Mutations in a minibinder directed at regulator of nucleoside diphosphate kinase

The site on regulator of nucleoside diphosphate kinase posed a problem of mixed chemistry. Its strands and loops carried aliphatic side chains and a tryptophan among acidic, basic and neutral polar groups. A binder had to cover the nonpolar surface without stripping water from polar groups and leaving them unpartnered. Both the structures and the changes in binding described here came from computational modelling, and neither was measured.

Target sequence: MPPSILVSSHDLARLEAMLESSALNNHPAAAALADELGRARVVPPDQIPGDVVTMHSRIECEDELHGERHTLTLVYPHEADVQHSRISVLAPVGTALLGLSVGQSIDWRAPGGRDLRLRVTAVHDQPEAAGDFRR

Starting minibinder, 89 residues: MRVILESIKEENGRVKIVFRLERRGYSGRVRANIPKEEAIRVLKKHAKDIEEFAQKDEEPDEETYEKIEELFKELKIPNVKLILLVGGN

Each variant was made from the incumbent, the best design up to that point. Mutated positions always belong to the binder, and target residues are marked as such.

Variant 1 combined Y to Q at position 26, L to T at position 85 and N to L at position 89. Y26 had rested on target L90, A91 and P92. L85 had lain against target H70, with a backbone hydrogen bond to target W108, while N89 had only skimmed the surface. Computed binding went down. No reliable placement emerged for the variant. The loss of nonpolar bulk at 26 and 85 may have contributed, but the effects could not be separated.

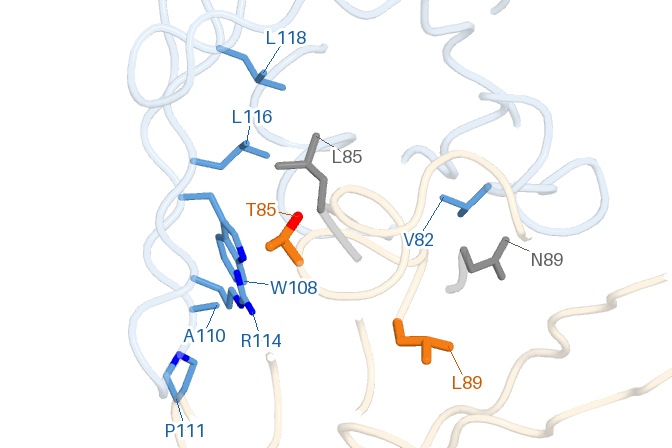
L to T at position 85 and N to L at position 89, with old side chains gray, new ones orange and target residues, including V82, W108 and P111, blue. Each close-up shows one of several predicted models, with close polar atoms joined by dashes; the text counts only contacts that most of the models share.

Variant 2 carried N to H at position 79 and I to Y at position 83. N79 had hydrogen-bonded to target S85 and the backbone of target Q83, and I83 had contacted target V82. The modelled interface deteriorated sharply, and the binder's position became uncertain. Histidine may have failed to match the amide's bonding geometry, or tyrosine may have been too bulky.

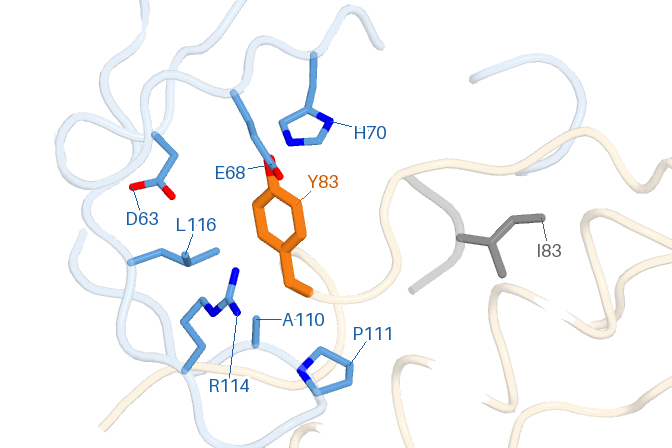
I to Y at position 83, overlaid on the earlier pose, with target residues including H70, P111 and L116.

Variant 3 changed L to F at position 84, in the third helix, where leucine had grazed target P111. Computed binding went up, making this the incumbent. The phenylalanine had no persistent target contact, so its effect was probably indirect. Binder L85 now met target V93, E59 met target G113 and N79 bonded to the backbone of target V82, although G25 lost its backbone hydrogen bond to target H27.

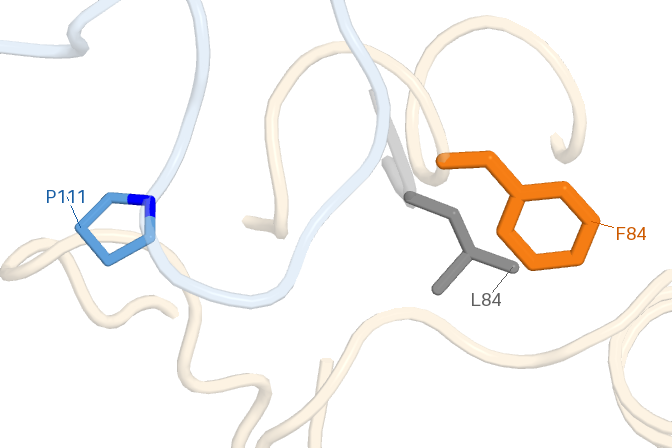
L to F at position 84, with target P111.

Variant 4 paired P to T at position 78 with K to H at position 81. P78 had leaned on target Q83, and K81 had formed a salt bridge with target E68. The result was a fall in computed binding. T78 hydrogen-bonded to the backbone of target Q83, but H81 merely brushed target E68 and H70. The lost salt bridge, along with packing lost elsewhere, may have outweighed the new hydrogen bonding.

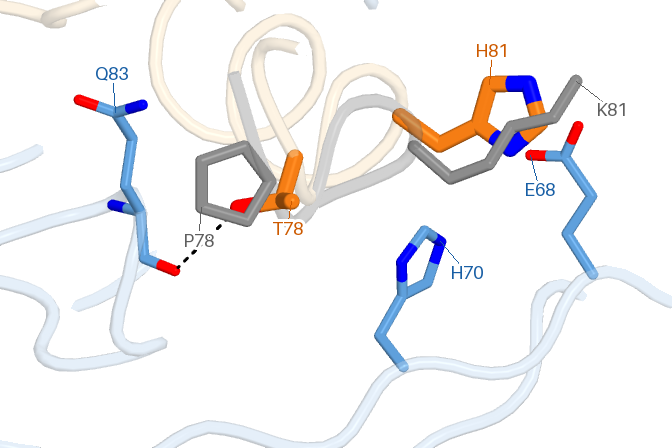
K to H at position 81 and P to T at position 78, with target E68, H70 and Q83.

Variant 5 changed Y to A at position 65, in the second helix, where tyrosine had lightly touched target R114. Computed binding dropped steeply, and no dependable complex was predicted. So faint a contact did not explain the loss.

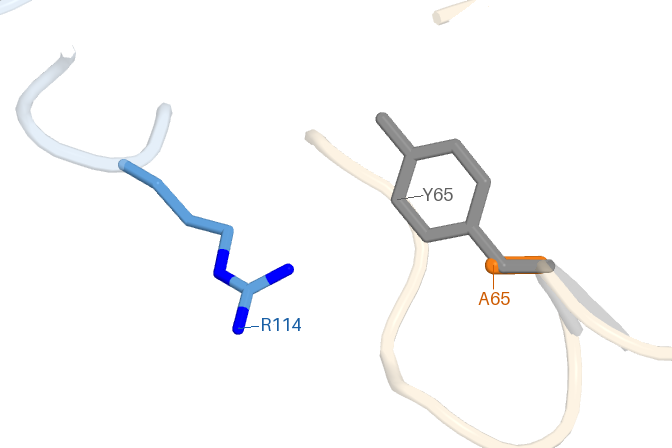
Y to A at position 65, overlaid on the earlier pose, with target R114.

Variant 6 combined Y to A at position 65, P to K at position 78 and G to M at position 87. Y65 had grazed target R114, P78 had rested on target Q83, and G87 had lacked a lasting partner. The modelled interface improved, and all three mutations were carried forward. The new residues made only glancing contacts: A65 with target P111 and G112, K78 with target Q83, and M87 with target P111. Binder M1 and P60 also settled against target P111, suggesting a better fit around that loop. The effect of alanine at 65 evidently depended on the accompanying mutations.

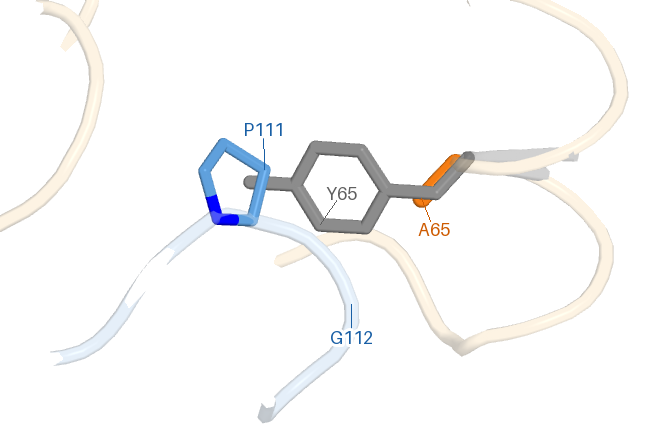
Y to A at position 65, with the old binder overlaid on the new pose, beside target P111 and G112.

Variant 7 introduced Y to R at position 26, R to D at position 31 and I to N at position 83. Y26 had covered target L90, A91 and P92, the R31 backbone had bonded to target Q83, and I83 had met target V82. A large decline in computed binding followed, with no trustworthy placement. Putting charged or polar groups against nonpolar surface was one plausible cause, and the charge reversal at 31 another.

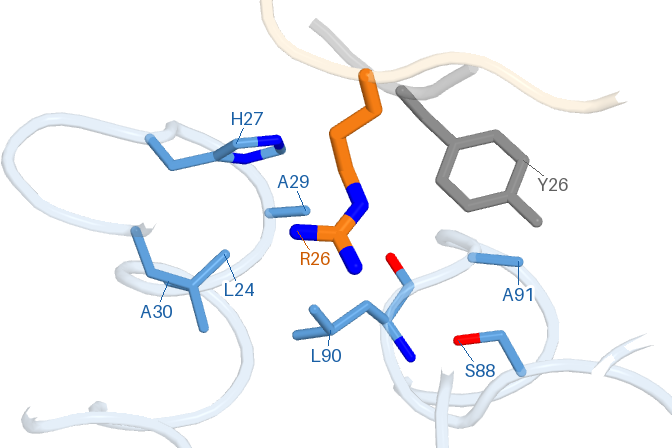
Y to R at position 26, overlaid on the earlier pose, with target residues including H27, L90 and A91.

Variant 8 carried G to T at position 25 and K to Y at position 81. The G25 backbone had bonded to target H27, while K81 had paired with target E68 but lain near the like charge of target R114. Computed binding rose, and this variant became the incumbent. T25 rested on target P28, and Y81 lay against target D63 and H70, hydrogen-bonding to the aspartate. Binder E69 gained a salt bridge with target R114, while Y26 lost its packing. Relief of charge repulsion and the new ring contacts may both have helped, though neither mutation was tested alone.

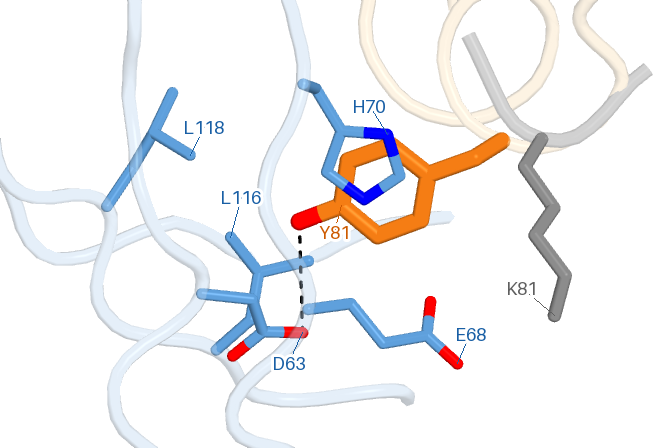
K to Y at position 81, with target residues including D63, E68 and H70.

Variant 9 combined V to L at position 30, E to N at position 62 and G to L at position 88. V30 had sat against target Q83, E62 had brushed target G112, and G88 had skimmed target P92 and W108 through P111. The modelled interface deteriorated markedly. L30 still met target Q83, but N62 and L88 found no stable partners, and binder M1, P60 and F84 lost their packing against target P111. One possibility was that the fit around this loop needed glycine's small size or flexibility at 88.

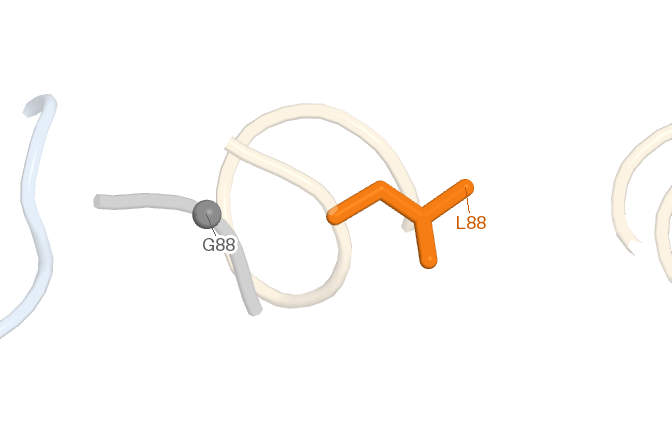
G to L at position 88, with the old binder overlaid on the new pose and no target residue near enough to draw.

Variant 10 made the mutations D to S at position 61, Y to F at position 81 and F to M at position 84. D61 had grazed target G112, Y81 had engaged target D63 and H70, and F84 had by now come to rest on target P111. Computed binding was essentially unchanged, so the incumbent stayed. S61 and M84 kept similar contacts. F81 lacked the hydrogen bond but lay against target H70 and L116, suggesting that an aromatic ring could serve there without the hydroxyl.

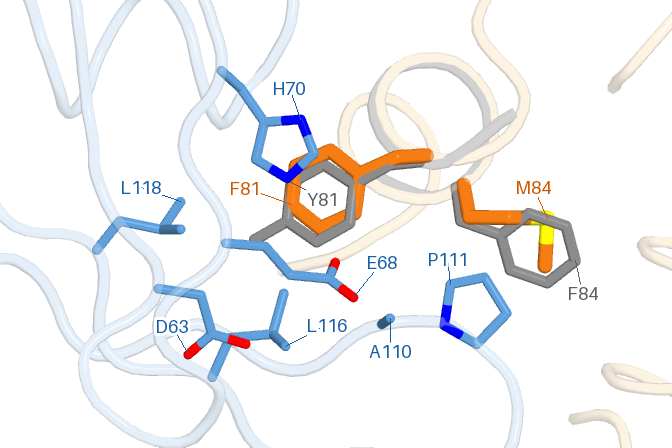
Y to F at position 81 and F to M at position 84, with target residues including D63, H70, P111 and L116.

Variant 11 changed V to A at position 30, where valine in the third strand had pressed against target Q83. Computed binding went down by a wide margin. Alanine scarcely reached the glutamine, and binder Y81 shifted from target D63 to target E68. Valine's branched side chain probably both supplied local packing and helped seat the binder.

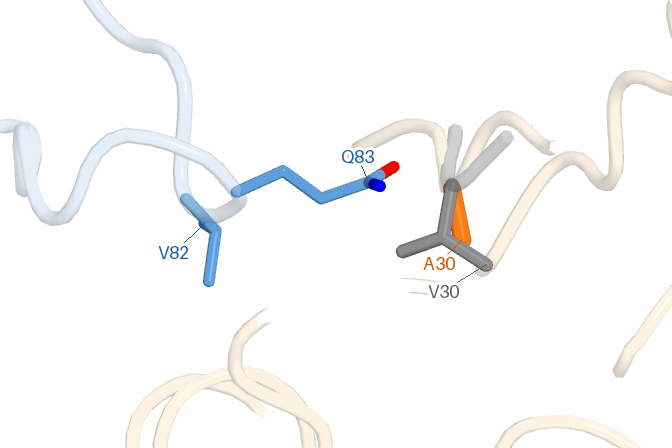
V to A at position 30, with target V82 and Q83.

Variant 12 paired L to Y at position 85 with N to I at position 89. L85 had nestled among target V93, W108, L116 and L118, and N89 had shared a backbone-to-backbone hydrogen bond with target R109. Here the modelled interface deteriorated greatly. Y85 lost the contact with target L118 and the backbone bond to target W108, while I89 made only light contacts and no bond to target R109. Tyrosine may have fitted the hydrophobic patch poorly, but either mutation could have been responsible.

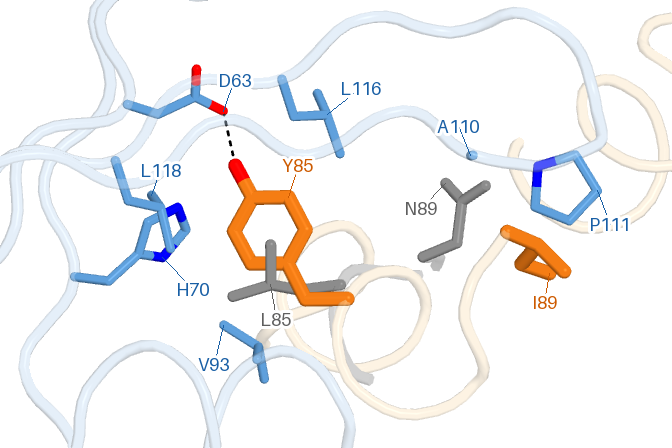
L to Y at position 85 and N to I at position 89, with target residues including V93, P111, L116 and L118.

Variant 13 changed only N to Y at position 89, the terminal residue whose backbone had bonded to target R109. Computed binding fell substantially. That bond survived, although binder L85 lost contact with target L116. The ring may have disturbed nearby packing, but the contacts did not account for the size of the drop.

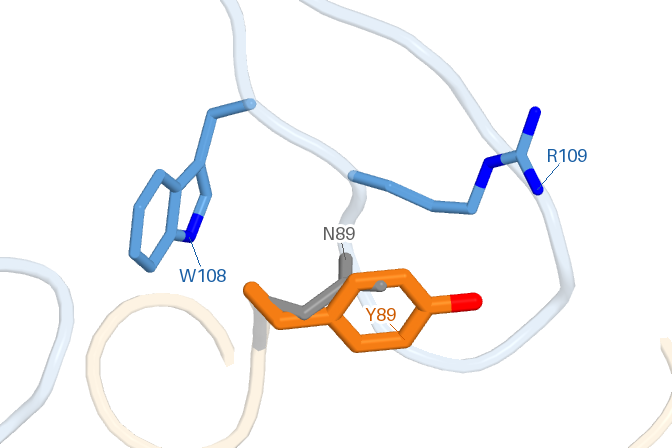
N to Y at position 89, with target W108 and R109.

Variant 14 carried V to S at position 30 and P to Y at position 60. The old residues had rested on target Q83 and P111, respectively. A severe deterioration of the modelled interface resulted. Y60 still met target P111, but S30 hardly reached target Q83. Binder Y81 also lost target D63, and I83 lost target V82. The resemblance to the alanine variant pointed to the smaller residue at 30, without excluding a cost at 60.

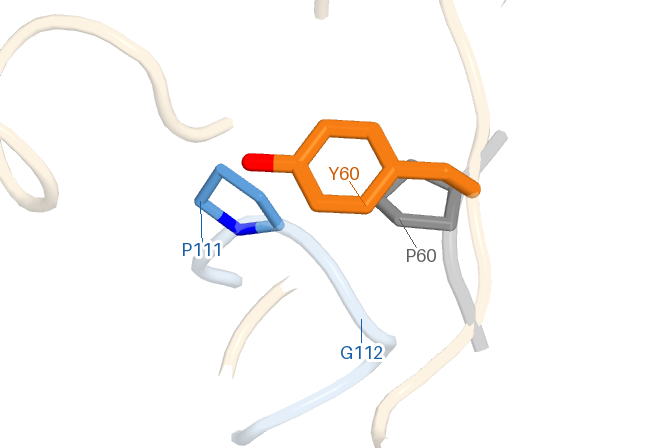
P to Y at position 60, with target P111 and G112.

Variant 15 combined E to R at position 69, Y to F at position 81 and L to Q at position 85. E69 had paired with target R114, Y81 had bonded to target D63, and L85 had occupied the hydrophobic patch by target W108. Computed binding went far down, and the binder could not be placed with confidence. Variant 10 had tolerated both F81 and loss of the E69 salt bridge, so likelier causes were a polar amide in the patch or repulsion between binder R69 and target R114.

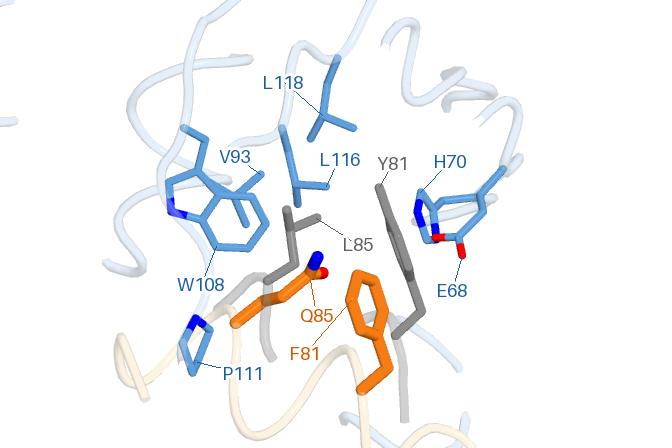
L to Q at position 85 and Y to F at position 81, with target residues including H70, V93, W108 and L116.

Variant 16 introduced R to P at position 23, E to P at position 69 and V to E at position 86. R23 had brushed target P111, E69 had paired with target R114, and V86 had contacted target V82 and I87. The modelled interface deteriorated heavily, leaving no reliable arrangement. The prolines could have disrupted a strand and a helix, and glutamate would have put a charge against aliphatic side chains.

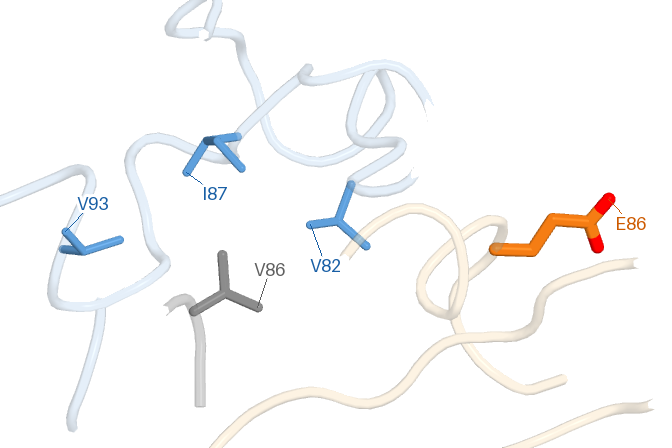
V to E at position 86, overlaid on the earlier pose, with target V82, I87 and V93.

The best design overall was variant 8, with a confidently predicted interface and computed binding far above that of the start. It differed from the starting binder in carrying T25, A65, K78, Y81, F84 and M87.

Final sequence: MRVILESIKEENGRVKIVFRLERRTYSGRVRANIPKEEAIRVLKKHAKDIEEFAQKDEEPDEETAEKIEELFKELKIKNVYLIFLVMGN

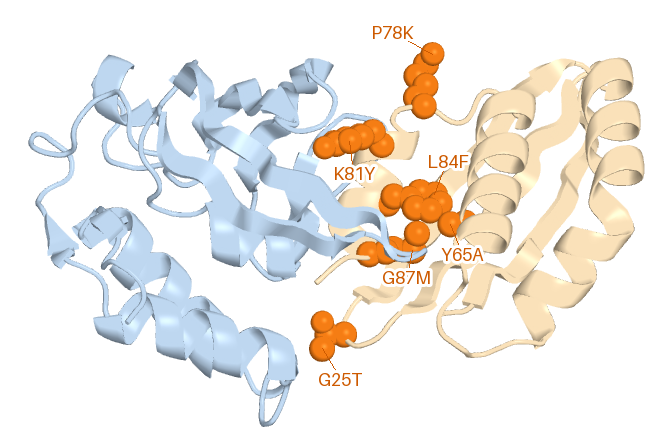
The whole final complex, with the target pale blue, the binder pale orange and side chains that differ from the start as orange spheres.

The predictions favored a largely hydrophobic third helix at the center of the interface. It presented leucine at 85 to target V93, W108, L116 and L118, and aliphatic residues at 82, 83 and 86 to the surface formed by target L72, V82, S85 and I87. Position 81 appeared to suit tyrosine or phenylalanine beside target H70, while binder M1, P60, F84 and M87 gathered nonpolar side chains around target P111.

At the target loop containing Q83, the predictions favored valine at 30 and a design that kept I77, the hydrogen bonds of N79 and a backbone bond from R31. At the terminus they preferred asparagine at 89 to tyrosine, even though the bond to target R109 came from the backbone. They argued most directly against shrinking position 30, placing a large ring at 89, or making the alanine mutation at 65 on its own. On the weaker evidence of combined mutations, they also disfavored polar or charged residues at 83, 85 and 86, bulk at 88, and proline within the binder's strands and helices.